# Redesigning a minibinder, one replacement at a time

The target is a thioredoxin-like fold domain-containing protein from Thermocladium.

Target sequence: MSDRWVVTNIRDFMEKATRCGMVFKAVGNPKGSIIIFYDMYCPGCALMETDLGDYFKELRNKGIDIIYVDFPVHKVDMLHAKARVIYKRNPDDFLKLIDSVYGDMINKGNLVKDFDVNDAEAKLELENVKNCKLAAQSIGVKGTPTVVIAKYGRETATAVFGYLGPQEIMDLVTRELF

Starting binder: RFRFRLGLDDDGRLRFDFRGPDEEDARELLRANRRARRSAEDGDDDDDAYRAFLRLFRRVVRRARRR

Every structure here is predicted, and every binding outcome is inferred from those models rather than measured.

## Trial 1: L54Y

Problem: What does L54Y, in the binder's second helix, do to the predicted interaction with the target?

Solution: It loosens the predicted interaction. Leucine rests against target M105, G109 and L111. Tyrosine trades G109 for target P43 and hydrogen-bonds to the backbone of target Y41, while binder Y50 loses its own bond to that backbone. The larger ring may be competing with its neighbour. The starting design remains the current lead.

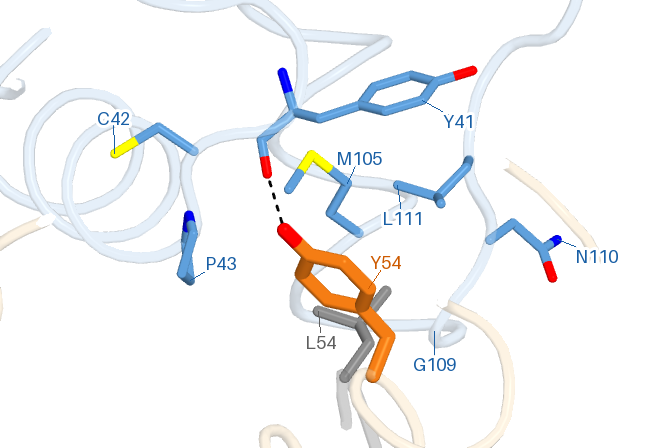
L54Y, with the old side chain gray, the new one orange, and target residues including Y41, P43, M105 and L111 blue. Each close-up shows one of several predicted models, with close polar atoms joined by dashes; the text follows the consensus of the predictions, so the two can differ.

## Trial 2: R15K

Problem: What does R15K, in the binder's second strand, do to the modelled strength of the complex?

Solution: Nothing notable. Lysine keeps arginine's contact with target F161 but loses the salt bridge to target D3, suggesting that this bridge contributes little. The replacement is not kept.

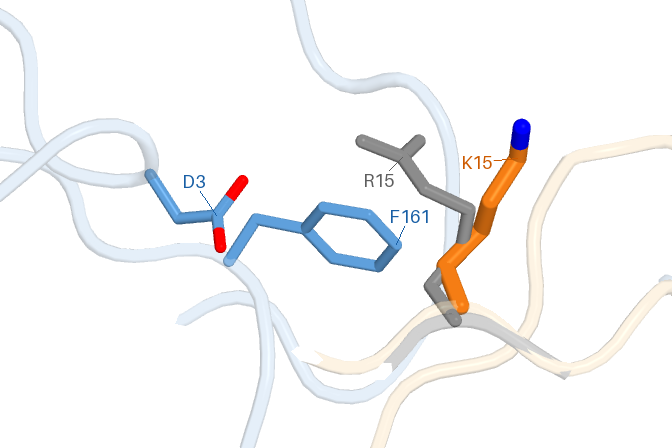
R15K beside target D3 and F161.

## Trial 3: L54Q

Problem: Is L54Q, in the second helix, expected to enhance or reduce affinity?

Solution: It is expected to reduce affinity greatly. The variant cannot be placed reliably on the target, so its contacts are unknown. A polar amide probably makes a poor substitute for leucine against the greasy side chains of target M105 and L111. Leucine stays.

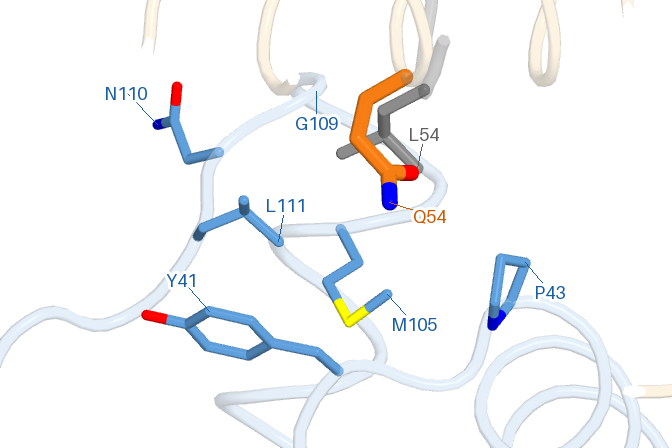
L54Q with target Y41, P43, M105 and L111.

## Trial 4: R58F

Problem: Does R58F, in the second helix, leave predicted binding unchanged?

Solution: No, predicted binding goes up. Arginine lies along target I106, K108 and G109 and hydrogen-bonds to the backbone of target I106 and N107. Phenylalanine instead settles among target P43, L47, M105 and I106, and binder Y50 gains a hydrogen bond to target H74. Covering this hydrophobic patch appears to outweigh the lost bonds. R58F becomes part of the current lead.

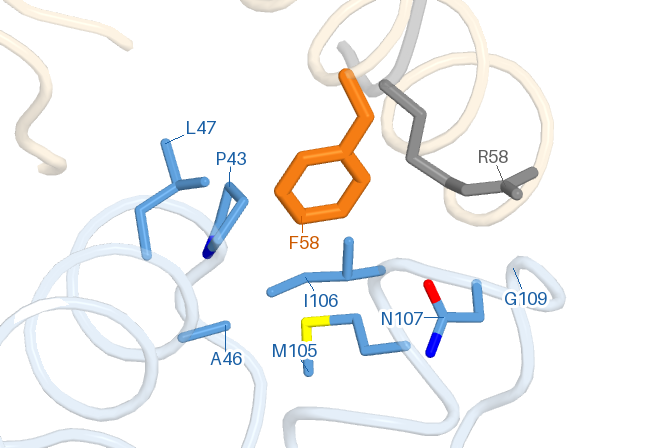
R58F among target P43, L47, M105, I106 and N107.

## Trial 5: R51N

Problem: Is modelled binding enhanced by R51N, in the second helix?

Solution: No, it is essentially unaltered. Arginine leans on target L111 but sits near the like charge of target K113. Asparagine removes that charge and only grazes target G109 and L111, so reduced repulsion may offset reduced packing. The current lead keeps R51.

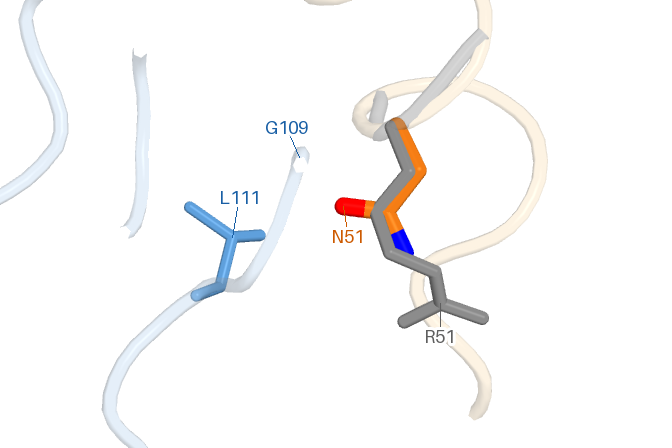
R51N near target G109 and L111.

## Trial 6: L8N

Problem: What does L8N, in the binder's first strand, do to the predicted interaction?

Solution: It loosens it. The backbone hydrogen bond with target T144 survives, but asparagine touches target H74 in place of C42 and P43. A polar side chain probably suits this largely nonpolar spot less well, even with the backbone pairing intact. Leucine is retained.

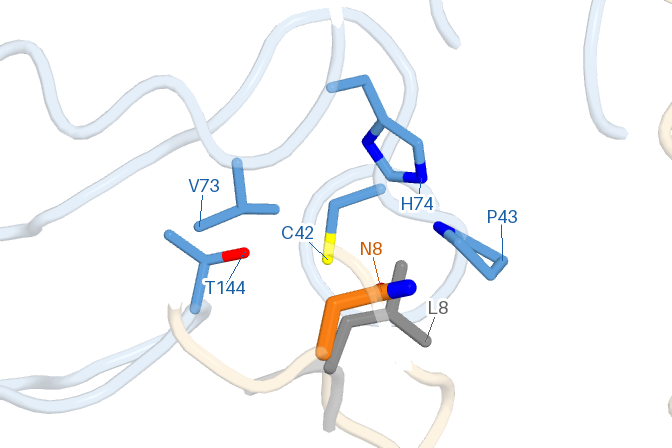
L8N with target C42, P43, V73, H74 and T144.

## Trial 7: L56A

Problem: How does L56A, in the second helix, affect the computed strength of the complex?

Solution: It weakens the modelled complex. Neither residue makes lasting contact with the target, yet the binder shifts: its L6 loses a backbone bond with target Y163, and its R5 loses links to target G162 and E168. Leucine may support the binder's own fold, and it stays.

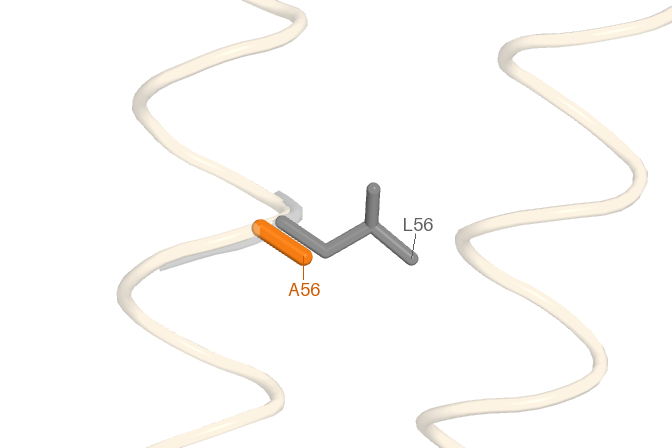
L56A, with no target residue close enough to be drawn.

## Trial 8: R5I

Problem: Should R5I, in the first strand, be expected to raise or lower affinity?

Solution: It is expected to do neither. Arginine forms salt bridges with target D3 and E168 and bonds to the backbone of target G162. Isoleucine gives these up and rests on target S2 and L164. Removing a positive charge near target R4 may compensate. The current lead is unchanged.

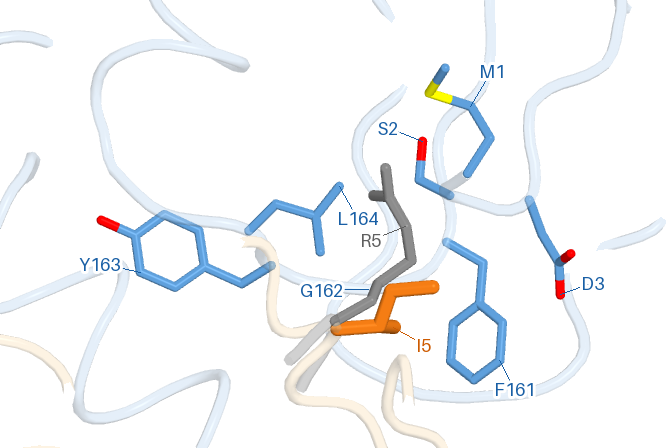
R5I beside target S2, D3, G162 and L164.

## Trial 9: F57M

Problem: Does predicted binding stay the same with F57M, in the second helix?

Solution: No, it falls sharply. Phenylalanine spans target P43 and L47, whereas methionine reaches only P43. The binder also moves, and its R5 loses contacts with target D3, G162 and L164. Hydrophobicity alone seems insufficient here without the broad, rigid ring. F57 stays.

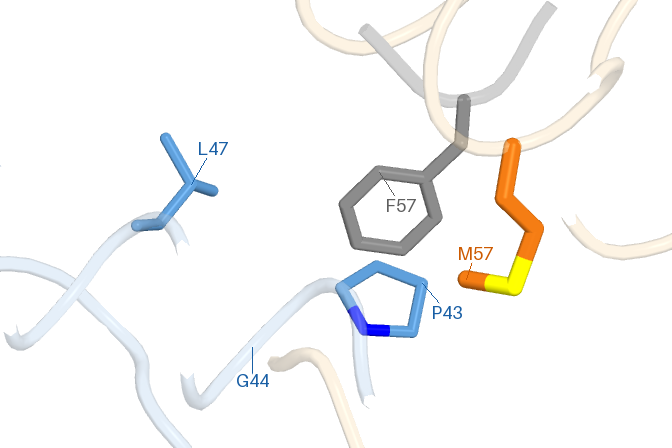
F57M against target P43, G44 and L47.

## Trial 10: L54P

Problem: Does L54P, in the second helix, enhance modelled binding?

Solution: No, modelled binding is greatly diminished. In the current lead, leucine meets target P43, M105 and L111; proline keeps only L111, and the binder changes position. Proline lacks the backbone amide hydrogen that a helix relies on, so it probably distorts the helix too. It is discarded.

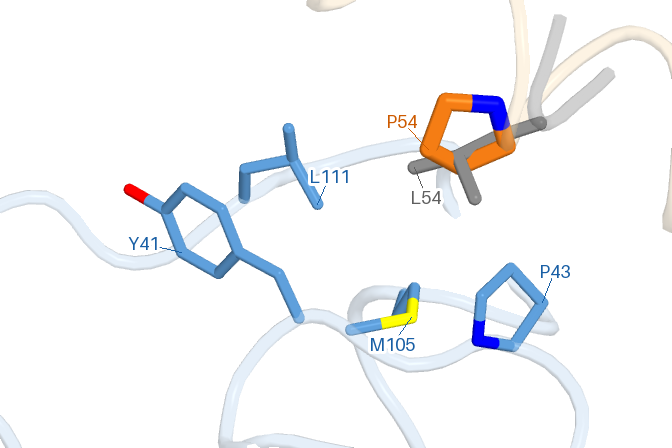
L54P with target Y41, P43, M105 and L111.

## Trial 11: R51F

Problem: What does R51F, in the second helix, do to the computed interaction?

Solution: It loosens it. Phenylalanine keeps the contact with target L111, adds target G109 and N110, and removes the charge near target K113. Binder L8 leaves target P43, but that also happens harmlessly with R51N, so the contacts do not explain the decline. Arginine remains.

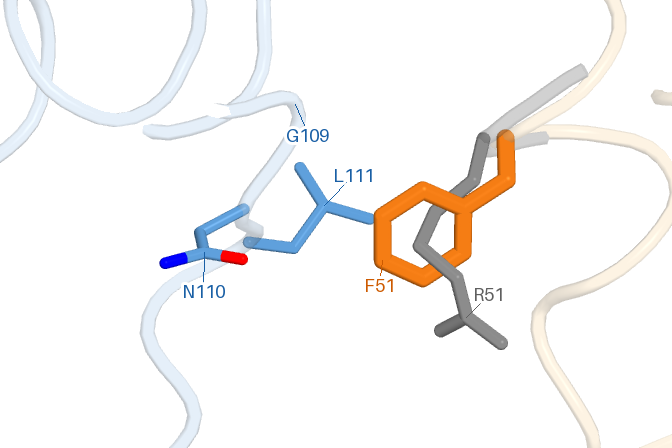
R51F alongside target G109, N110 and L111.

## Trial 12: G7V

Problem: What does G7V, in the first strand, do to the predicted strength of the complex?

Solution: It weakens it. Glycine skims target T144, P145, F161 and G162. Valine presses on F161, while binder R5 loses its bond to target G162 and binder D10 its salt bridge with target K133. A branched side chain may keep the strand from lying close. Glycine is kept.

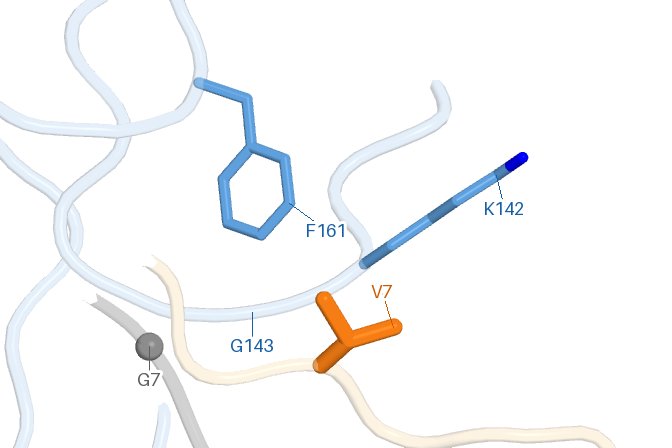
G7V near target K142, G143 and F161, with the old binder laid onto the new pose.

## Trial 13: F58G

Problem: Is F58G, in the second helix, expected to be affinity-enhancing or affinity-reducing?

Solution: It is expected to be reducing. The ring covers target P43, L47, M105 and I106, while glycine merely brushes I106. This supports the value of filling that patch, although glycine may also destabilize the helix. F58 stays.

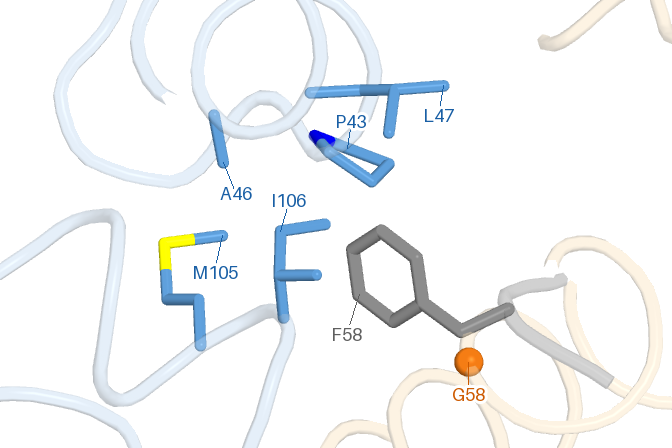
F58G with target P43, L47, M105 and I106.

## Trial 14: F4E

Problem: Does F4E, in the first strand, leave computed binding unchanged?

Solution: No, computed binding goes down. Both residues make only glancing contact with target Y163 and L164, though binder R5 loses its bond to target G162. The direct contacts explain little; glutamate may support the strand less well. The replacement is dropped.

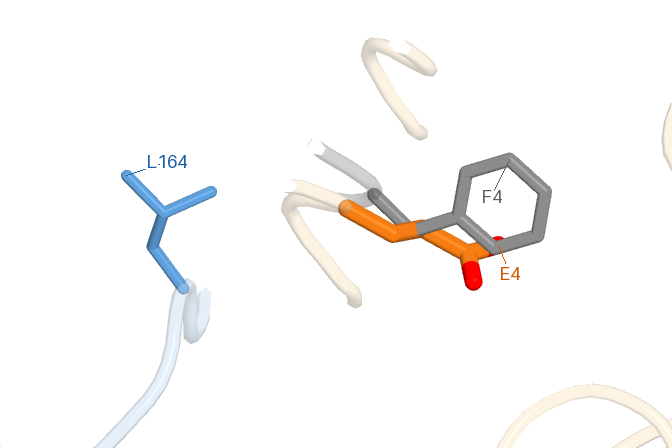
F4E near target L164.

## Trial 15: L6M

Problem: Is predicted binding enhanced by L6M, in the first strand?

Solution: Yes, it is enhanced. Leucine's backbone pairs with target Y163, but methionine's pairs with target T144, and its side chain reaches target P43, V73 and H74. The strand has in effect slid by two residues: binder F4 now pairs with Y163 and covers target C42, P43, G44 and P145. Binder R5 loses some contacts, so the gain probably reflects the better packing of the whole strand. L6M joins R58F in the current lead.

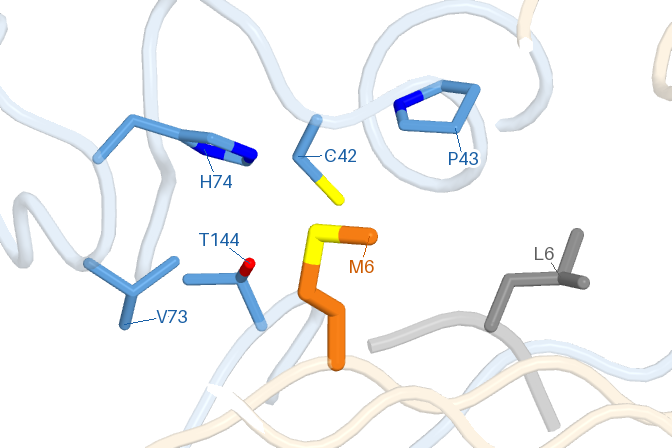
L6M among target P43, V73, H74 and T144, with the old binder laid onto the new pose.

## Trial 16: R51E

Problem: What does R51E, in the second helix, do to the modelled interaction?

Solution: It loosens it. Glutamate turns the like-charge pairing with target K113 into a salt bridge and bonds to the backbone of target L111. Elsewhere, however, binder F2 leaves target L164 and binder F4 leaves target P145. Those losses may matter, since the local contacts do not account for the result. R51 is retained.

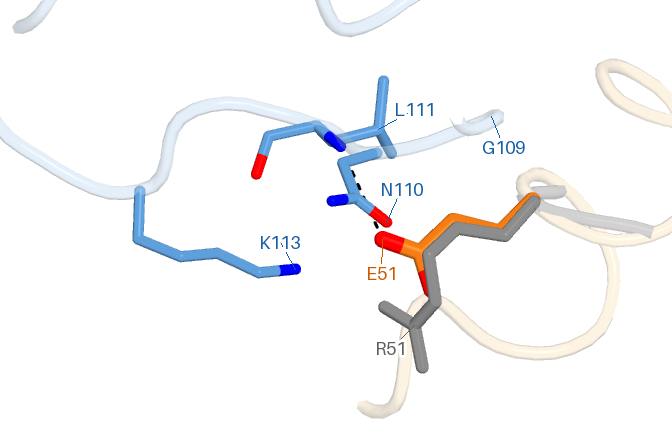
R51E beside target G109, N110, L111 and K113.

## Trial 17: F57D

Problem: How does F57D, in the second helix, affect the predicted strength of the complex?

Solution: It weakens it severely. No trustworthy binding arrangement emerges. Aspartate puts a short, charged group where the ring covers target P43 and L47, probably sacrificing packing and making burial costly. The current lead stands.

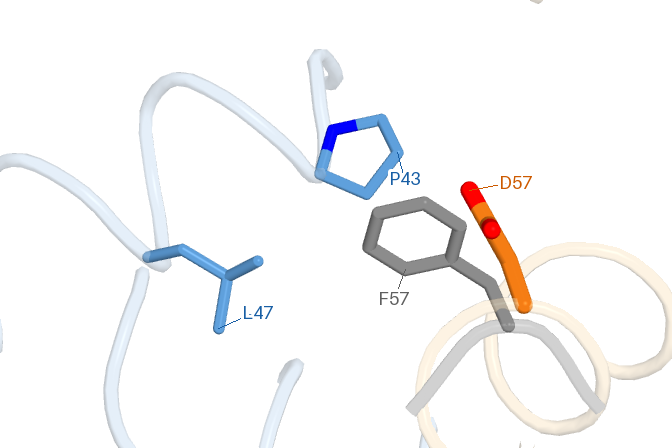
F57D with target P43 and L47, the variant laid onto the earlier design's pose.

## Trial 18: F57I

Problem: Is F57I, at the same helix position, expected to enhance or reduce affinity?

Solution: It is expected to reduce affinity greatly. Like methionine, isoleucine touches target P43 but misses L47. Binder F4 gains target L47 while losing target C42, P43 and P145. The reach and shape of phenylalanine again seem important, and it stays.

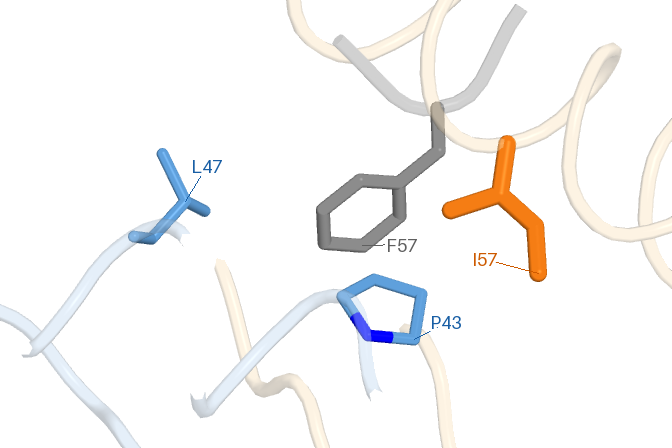
F57I against target P43 and L47.

## What the target wants from a binder

The best design overall carries L6M and R58F. Its interface is modelled with confidence, and it is predicted to bind better than the start.

Final binder: RFRFRMGLDDDGRLRFDFRGPDEEDARELLRANRRARRSAEDGDDDDDAYRAFLRLFFRVVRRARRR

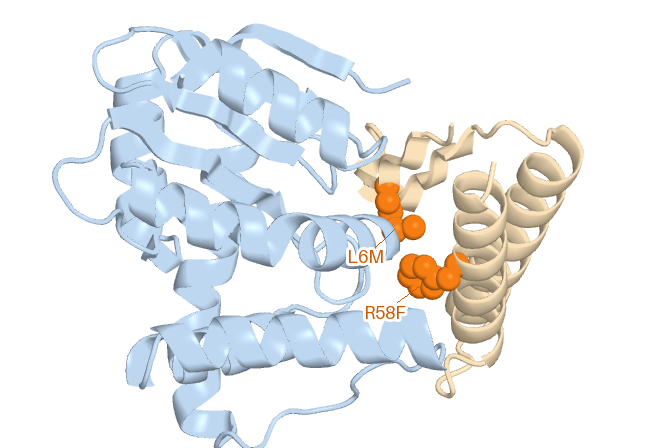
The whole final complex, with the target pale blue, the binder pale orange, and the side chains changed by L6M and R58F as orange spheres.

The predictions favor a hydrophobic helix face over target P43, L47, M105, I106 and L111. On the binder, that means leucine at 54 and phenylalanine at 57 and 58, with Y50 alongside bonding to target Y41 and H74. Every replacement tried at 54 or 57 lowers predicted binding, and at 57 even nonpolar substitutes cost a great deal.

They also favor a first strand whose backbone pairs with target Y163, T144 and K142 through nonpolar binder residues F4, M6 and L8. In trials made before the strand slides, glycine is preferred to valine at 7, and polar replacements at 4 and 8 fare worse.

Salt bridges appear less decisive: those from binder positions 5 and 15 can each be lost at little predicted cost, and adding one at 51 accompanies a decline. The models argue against polar groups or helix breakers in the hydrophobic face, and against trimming binder L56, even though it makes no steady contact with the target.